Design review: a nanobody against a YwqK family antitoxin

The target is the YwqK family antitoxin of a toxin-antitoxin system from Bacteroidia bacterium; the sequence used may be one domain of it.

Target sequence: MHKILSISFLVLFALSANTHAQTFKVFKGDTINRTDADGEKQGEWRKYYKSDNLFTAGKFIDDVAIGDWKTYYESGEVSGTVTYSNNAKKIKQTSYYKSGEVKAKGNYIELKKDSLWTYYKPGNTLASIETYKLGEAHGPWKVYYANGQISLEEFYVEGDRQGAAFEYFKDGTKKSASNYVNDKLNGVFILYHTNGSIWKKGVYKSGLKQGVWVNHNLKGQKESEQVFKDGFPVEEPLNE
Starting nanobody sequence: EVQLVESGGGLVQAGGSLRLSCVASGIEIDQLILAWYRQPPGNERDWVATIFDSRIRYADSVKGRFTVSRDNAKNTLYLQMNSLEPEDTATYYCWDIMLLIWGQGTLVTVSS

Here is the predicted structure of the unmutated complex.
């Protein structure tokens, strides 16, 4: 916990009515929170909650945040580390729970999430793995149950689901297997019973059920079937 | 502790405008890196815009229609939404990047 004893200085030029002066504070003999005569932030900066507890600290050059910054919960624990690079166009972030366990990590490019993002629940358990390209979902996405088993995996291209996707029950057995083209179900689709046997199987085309759909009981035996054409059930099975 | 509270949502006709507010407490709003996100019904949260110091970045889907601004005296972030379309229907959230704190959200419904 930081209580900051600070002394603020306003440097005034004695020979003119000059209202443009740099500002700064002194902390333990060092100059901090400097704004130069051009109004740009320079050097070591500290920012505070309204309680005067430290929120974040790091450096500026010409109003651009540079290098490593630490952030803090109001209670004083480190809440994150942020590293600025490429003229603050790239931000590498790791965030923490108050326990010190990682909460999230990933990158921003131009203030947009980019590449791999990893999220955790308390107890150091994965919550999700998410891949971005300049703020859009792009690449693999995985979601996890609290017990550490994967619950969902999908793949994205430019914000749209593409290719195979799987859901899982908490015991790790498959719940569904599906296929996407441009965010629409397209191809083989399977739902499973909790015992791992197939419950429903059929095909989607452009988000619509197509062809023969078969239902199975818990013993894996065919129970019924229904033929679909462009999402609508038909009275007769396909003859070919 | 730090809190973010959104307001200003509601029902609006296509082509209309709304201004959303996000009020911060516990910290001066200009010390945060803040973003607007939206969650369409039944979908994941989508990024809308981010503000950091003097830099603002927008999602391609809202560029030219949405504007972010900040009023430090009121400790408030704004999202001005113009030329609204039905696909803009969502719950809009204010989010702090550094602490990963969400507001409660405010619902915007755009009808045709």
């Amino acid at each position: 916990m930081h209580k900051i004893l600070s002394i603020s200085f306003l440097v005034l030029f004695a020979l003119s009515a000059n209202t443009h002066a740099q500002t700064f504070k002194v902390f333990k003999g060092d100059t901090i929170n400097r704004t130069d005569a051009d109004g740009e932030k320079q050097g070591e900066w500290r920012k505070y909650y309204k309680s005067d507890n430290l929120f974040t600290a790091g450096k500026f050059i010409d109003d651009v945040a540079i290098g490593d910054w630490k952030t803090y919960y109001e209670s004083g624990e480190v809440s994150g580390t942020v590293t600025y690079s490429n003229n603050a166009k790239k931000i590498k972030q790791t965030s923490y729970y108050k326990s010190g366990e990682v909460k999230a990590k990933g990158n921003y490019i131009e203030l947009k999430k980019d590449s791999l993002w990893t999220y955790y629940k308390p107890g150091n358990t994965l919550a999700s793995i998410e891949t971005y390209k300049l703020g859009e979902a792009h690449g693999p996405w995985k979601v996890y149950y609290a017990n550490g088993q994967i619950s969902l995996e999908e793949f994205y291209v430019e914000g749209d689901r593409q290719g195979a996707a799987f859901e899982y029950f908490k015991d790790g057995t498959k719940k569904s297997a599906s296929n996407y083209v441009n965010d629409k179900l397209n191809g083989v689709f399977i739902l499973y019973h909790t015992n791992g046997s197939i419950w429903k199987k059929g095909v989607y085309k452009s988000g619509l059920k197509q062809g023969v759909w078969v239902n199975h009981n818990l013993k894996g035996q065919k129970e019924s079937e229904q033929v679909f054409k462009d999402g609508f059930p038909v009275e007769e099975p396909l003859n070919e | 502790e730090v809190q973010l509270v959104e307001s200003g949502g509601g029902l609006v006709q296509a082509g209309g405008s709304l201004r959303l507010s996000c009020v911060a407490s516990g910290i001066e709003i200009d010390q945060l890196i803040l973003a607007w996100y939206r969650q369409p019904p039944g979908n994941e949260r989508d990024w809308v815009a981010t503000i950091f110091d003097s830099r603002i970045r927008y999602a391609d889907s809202v560029k030219g229609r949405f504007t972010v601004s900040r009023d430090n005296a009121k400790n408030t972030l704004y999202l001005q939404m113009n030329s609204l379309e039905p696909e803009d229907t969502a719950t809009y959230y204010c989010w702090d990047i550094m602490l990963l704190i969400w507001g409660q959200g405010t619902l915007v419904t755009v009808s045709s």

Every structure and every binding outcome described here is a computer prediction, not a laboratory measurement. Residues are numbered sequentially along each chain as shown, not by an antibody numbering scheme.

The first trial makes two swaps in the starting nanobody, Gly26Glu in CDR1 and Phe52Trp in CDR2. Gly26 shares a backbone-to-backbone hydrogen bond with the target's Lys50, while Phe52 packs against the target's Tyr84 and Leu111. One would expect the double variant, compared with the baseline, to bind the target about as tightly, so the baseline stays as it is. Glu26 keeps the backbone bond but sits near the target's Glu74, which carries the same charge. Trp52 holds both of the old contacts and adds Ala88. Trp is another large aromatic, so it probably does much the same job as Phe.

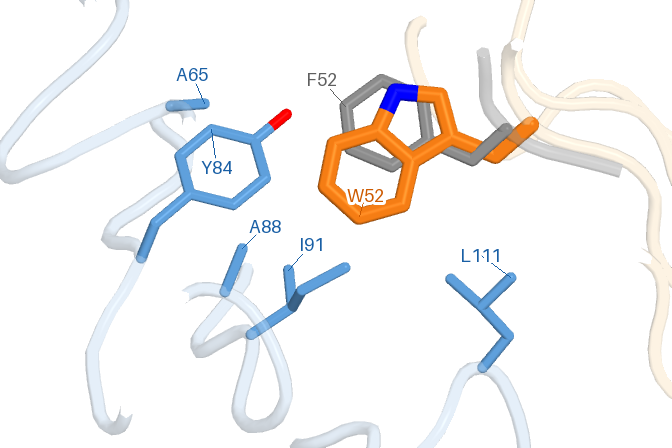
Phe52Trp beside the target's Tyr84, Ala88, Ile91 and Leu111, with the old side chain in gray, the new one in orange and target residues in blue. Throughout, dashed lines are the polar contacts of just the one model drawn; some don't hold up in repeat predictions, and the text doesn't count them.

The second trial is a single swap in CDR3, Ile97Met. Ile97 packs against the target's Tyr108, and its backbone hydrogen-bonds to the target's Gln93. It seems that the Met97 variant binds the target much more strongly than the baseline, as far as the prediction goes, and it becomes the new baseline. Met97 keeps both contacts and also packs on the target's Ile91. Elsewhere, the binder's Thr50 loses a side-chain hydrogen bond to the backbone of Leu111. The longer, flexible hydrophobic chain may suit this greasy patch better, though the contacts change little for so large a predicted gain.

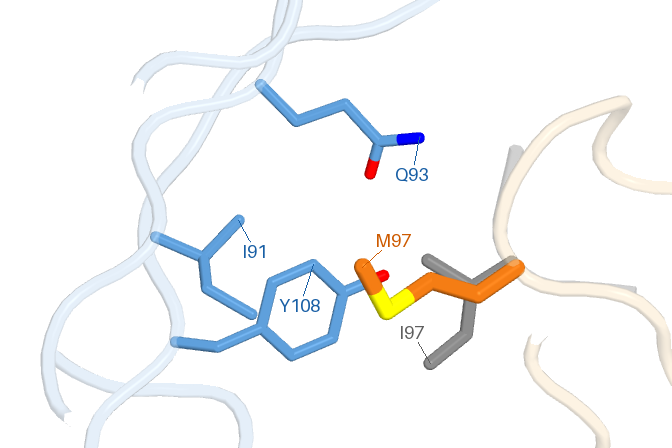
Ile97Met, with the target's Ile91, Gln93 and Tyr108.

The next trial pairs two CDR1 swaps, Ile27Trp and Gln31Tyr. Ile27 packs on the target's Tyr49 and Phe55; Gln31 lies against Lys47 and Phe55. What this pair does to predicted binding is weaken it badly, and the baseline is unchanged. The model settles on no reliable placement for the variant, so there are no new contacts to read. Trp is much bulkier than Ile and may simply not fit at position 27, but the trial cannot say which swap does the harm.

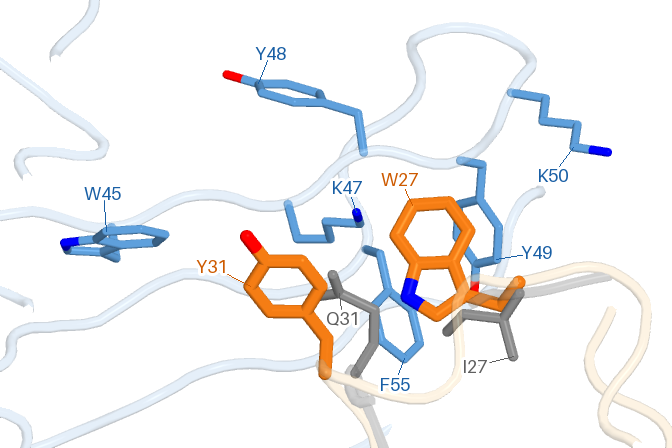
Ile27Trp and Gln31Tyr near the target's Lys47, Tyr48, Tyr49, Lys50 and Phe55.

Two neighboring CDR3 residues change in the following trial, Leu99Arg and Leu100Arg. Leu99 packs on the target's Phe55, and Leu100 on Ser95 and Lys103. One would expect the double-arginine variant to bind the target far more weakly than the baseline, which therefore stands. Again the predicted pose is too uncertain to give contacts. A plausible reason is that two positive charges replace two hydrophobic side chains, one of them next to the target's own positive Lys103.

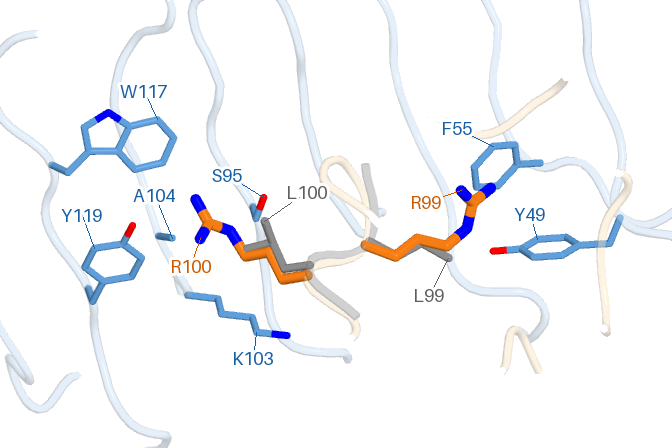
Leu99Arg and Leu100Arg laid onto the earlier design's pose, with the target's Phe55, Ser95 and Lys103.

The fifth trial combines Arg55Met in CDR2 with Met98Leu in CDR3. The Arg55 side chain hydrogen-bonds to the backbone of the target's Ala88, and Met98 packs on the target's Phe55 and Thr56. It seems, on the computed ranking, that the pair binds the target more strongly than the baseline, and both swaps are carried forward. Met55 gives up the hydrogen bond and packs on Leu111, while Leu98 keeps Phe55 but not Thr56. Around them, the binder's Phe52 gains Ile91, Met97 loses it, and Glu28 no longer packs on Lys50. An uncharged, hydrophobic side chain probably suits Leu111 well, but the two swaps are never tested apart.

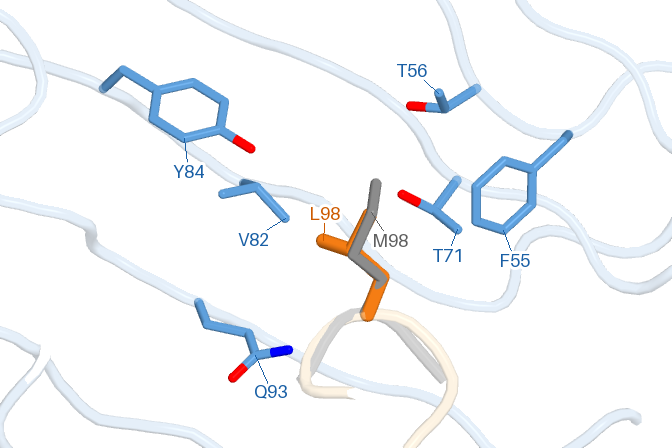
Met98Leu, with the target's Phe55, Thr56, Thr71 and Tyr84.

Trial six returns to CDR1 with Asp30Glu and Gln31Tyr. Asp30 has no steady contact with the target. Gln31 packs on Lys47 and Phe55, and its side chain hydrogen-bonds to the backbone of Tyr48. What this pair does to binding, by prediction, is strengthen it, and the baseline now carries both swaps. Glu30 still touches nothing steadily. Tyr31 keeps its packing on Lys47 and Phe55 but loses the hydrogen bond. An aromatic ring against Phe55 may more than repay that loss, although the share owed to Glu30 is unknown.

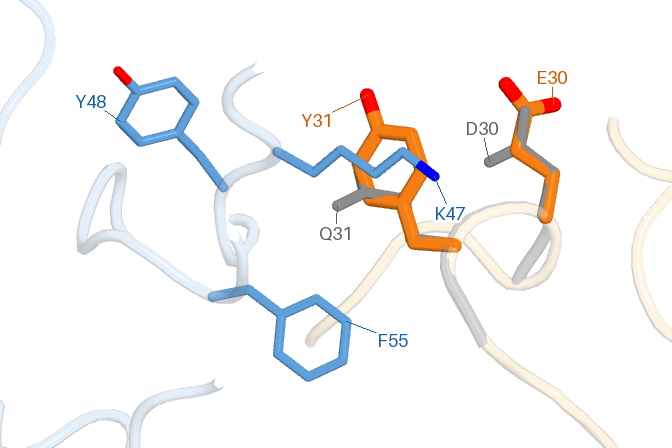
Asp30Glu and Gln31Tyr beside the target's Lys47, Tyr48 and Phe55.

Position 52 comes up again as a single swap, Phe52Leu. In the current baseline, Phe52 packs on the target's Tyr84, Ile91 and Leu111. One would expect the Leu52 variant to bind the target just as tightly as the baseline, so the baseline is kept. Leu52 holds only Leu111. The contacts do not explain why losing two neighbors costs nothing in the prediction; perhaps a hydrophobic side chain of either size is enough here.

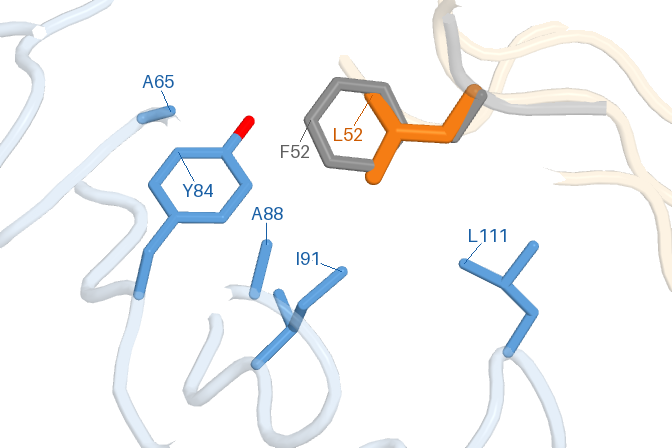
Phe52Leu, with the target's Tyr84, Ile91 and Leu111.

Two larger aromatics go into CDR1 in the next trial, Ile27Phe and Tyr31Trp. Ile27 packs on the target's Tyr49 and Phe55, and Tyr31 on Lys47 and Phe55. It seems that the variant binds the target far less strongly than the baseline, in the model's estimate, and nothing is carried forward. Phe27 keeps only Tyr49. Trp31 leaves Phe55 and packs instead on Lys41, Trp45, Lys47 and Phe60. The Gly26 backbone bond to Lys50 is lost, and the contact with Ile91 passes from Phe52 to Met97. The added bulk probably shifts the loop off Phe55.

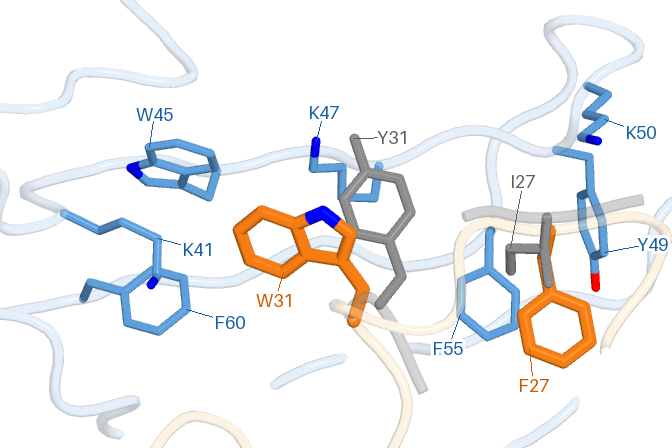
Ile27Phe and Tyr31Trp around the target's Lys41, Trp45, Lys47, Tyr49, Phe55 and Phe60.

Trial nine tests Tyr31Glu with Ile33Met, both in CDR1. Tyr31 packs on Lys47 and Phe55, and Ile33 only grazes the target's Tyr84. What the pair does to predicted binding is weaken it, and the baseline holds. Glu31 still packs on both residues and adds a salt bridge with Lys47, while Met33 reaches Ile91. In exchange, Phe52 loses Ile91 and Arg57 no longer packs on Glu110. The new salt bridge may not make up for the missing aromatic ring, though Met33 could equally be at fault.

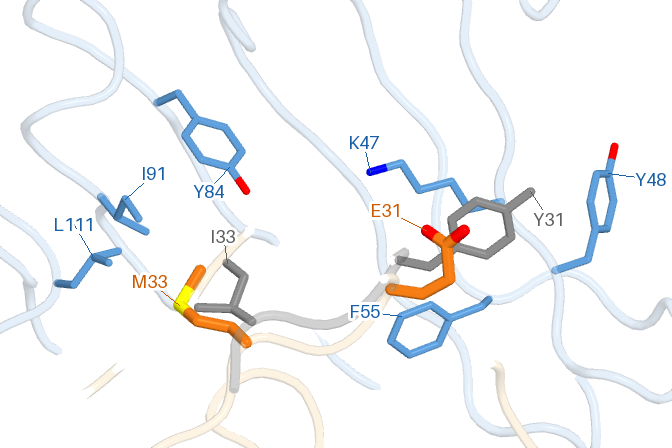
Tyr31Glu and Ile33Met, with the target's Lys47, Phe55, Tyr84 and Ile91.

Next come Ile27Leu and Leu32Tyr, again in CDR1. Ile27 packs on Tyr49 and Phe55, and Leu32 also packs on Phe55. One would expect this variant to bind the target more weakly than the baseline, which remains in place. Leu27 makes the same contacts as Ile27, but Tyr32 has no steady contact at all. The Glu1 backbone also loses its hydrogen bond to the target's Glu74, and Met97 takes over Ile91 from Phe52. The larger, more polar Tyr32 is the likelier culprit, since its contact is the one that disappears, but the trial does not isolate it.

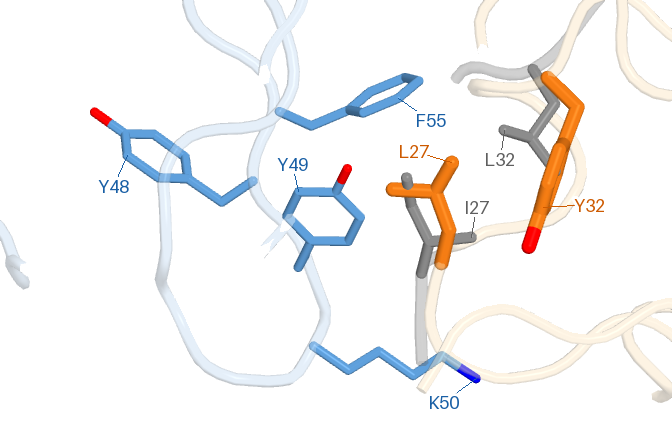
Ile27Leu and Leu32Tyr near the target's Tyr49 and Phe55.

The following trial changes position 27 alone, Ile27Tyr, starting from the same packing on Tyr49 and Phe55. It seems that the Tyr27 variant binds the target far less strongly than the baseline, if the prediction holds, and the baseline is untouched. Tyr27 itself still packs on both residues. The losses are around it: the backbone hydrogen bonds from Glu1 to Glu74 and between Gly26 and Lys50 are gone, and Tyr31 trades Phe55 for Lys41. A bulkier, more polar side chain probably disturbs the rest of the loop.

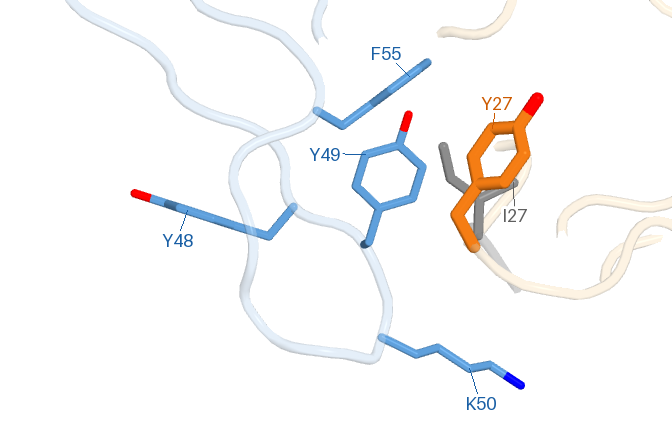
Ile27Tyr beside the target's Tyr49, Lys50 and Phe55.

Trial twelve joins Tyr58Phe in CDR2 to Leu99Tyr in CDR3. Tyr58 merely brushes the target's Lys112, and Leu99 packs on Phe55. What the pair does to predicted binding is weaken it greatly, so the baseline stays. Phe58 has no steady contact. Tyr99, however, gains many: hydrogen bonds to Tyr49, to the backbone of Tyr72 and, from its own backbone, to Lys103, plus packing on Phe55, Tyr73 and Ser79. Meanwhile Leu32 loses Phe55 and Leu100 loses Lys103. The contacts do not clearly explain the result, but the new ones seem to come at the expense of neighbors.

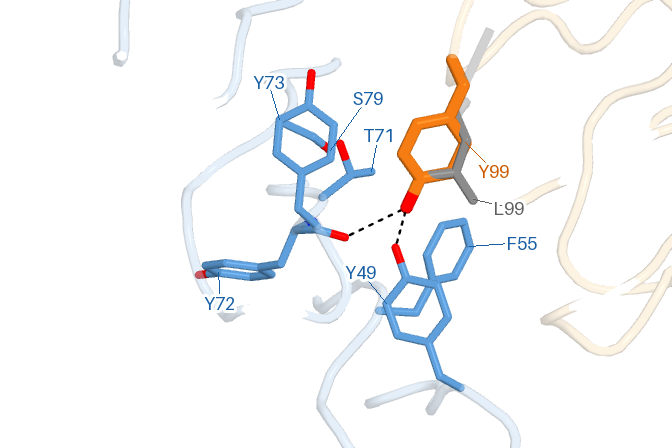
Leu99Tyr, with the target's Tyr49, Phe55, Tyr72, Tyr73 and Ser79.

Another trial pairs Ile27Phe with Arg57Asn in CDR2. Ile27 packs as before, and Arg57 packs on the target's Glu110 and Leu111 and forms a salt bridge with Glu110. One would expect the variant to bind the target far more weakly than the baseline, which is retained. No dependable pose emerges, so the new contacts are unknown. Neutral Asn cannot form the salt bridge, which may contribute, but Phe27 changes at the same time.

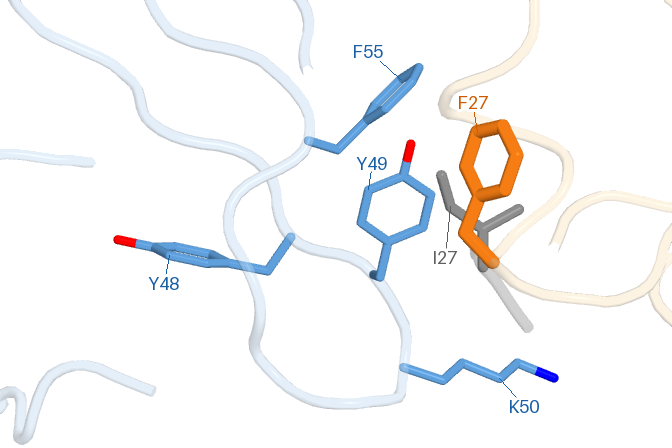
Ile27Phe near the target's Tyr49 and Phe55.

Gly26Glu now returns on its own. Gly26 shares its backbone hydrogen bond with Lys50. It seems that the Glu26 variant binds the target about as strongly as the baseline, again by prediction, and the baseline is kept. The bond to Lys50 survives, Glu26 sits near like-charged Glu74, and the Glu1 backbone loses its hydrogen bond to Glu74. Those changes look mildly unfavorable, yet no cost shows in the prediction.

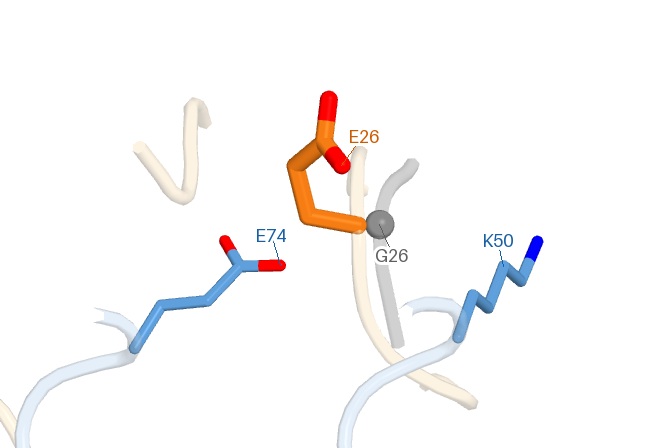
Gly26Glu, with the target's Lys50 and Glu74.

The best design overall is therefore the baseline that emerged from trial six. It carries Asp30Glu, Gln31Tyr, Arg55Met, Ile97Met and Met98Leu, and is predicted to bind far more strongly than the starting nanobody.

Final nanobody sequence: EVQLVESGGGLVQAGGSLRLSCVASGIEIEYLILAWYRQPPGNERDWVATIFDSMIRYADSVKGRFTVSRDNAKNTLYLQMNSLEPEDTATYYCWDMLLLIWGQGTLVTVSS

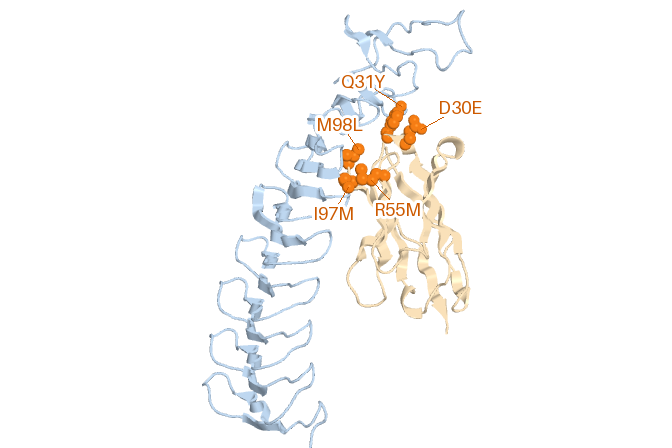
The whole final complex, with the target in pale blue, the binder in pale orange and the side chains that differ from the start as orange spheres.

What this target wants from a binder, as far as the predictions favor anything, is a mostly hydrophobic surface built around its Phe55. Binder position 27 favors Ile: Tyr alone is predicted to be much worse, and Trp, Phe and Leu appear only in weakened pairs. Position 31 seems to favor Tyr, with Trp and Glu both in weaker variants, though never tested alone. Leu is the safer choice at 32, 99 and 100, where polar or charged replacements occur only in losing pairs. Met at 97 is the clearest single gain, beside Tyr108 and Gln93. Met55 against Leu111 and Leu98 against Phe55 are favored together. Arg57 is worth keeping for its salt bridge with Glu110, although its one replacement came alongside a change at 27. Positions 26 and 52 look tolerant: Glu26 costs nothing in the prediction, and Leu52 does as well as Phe52. Above all, avoid extra bulk at 27 and positive charge at 99 and 100, and do not take a longer list of contacts as a sign of tighter binding.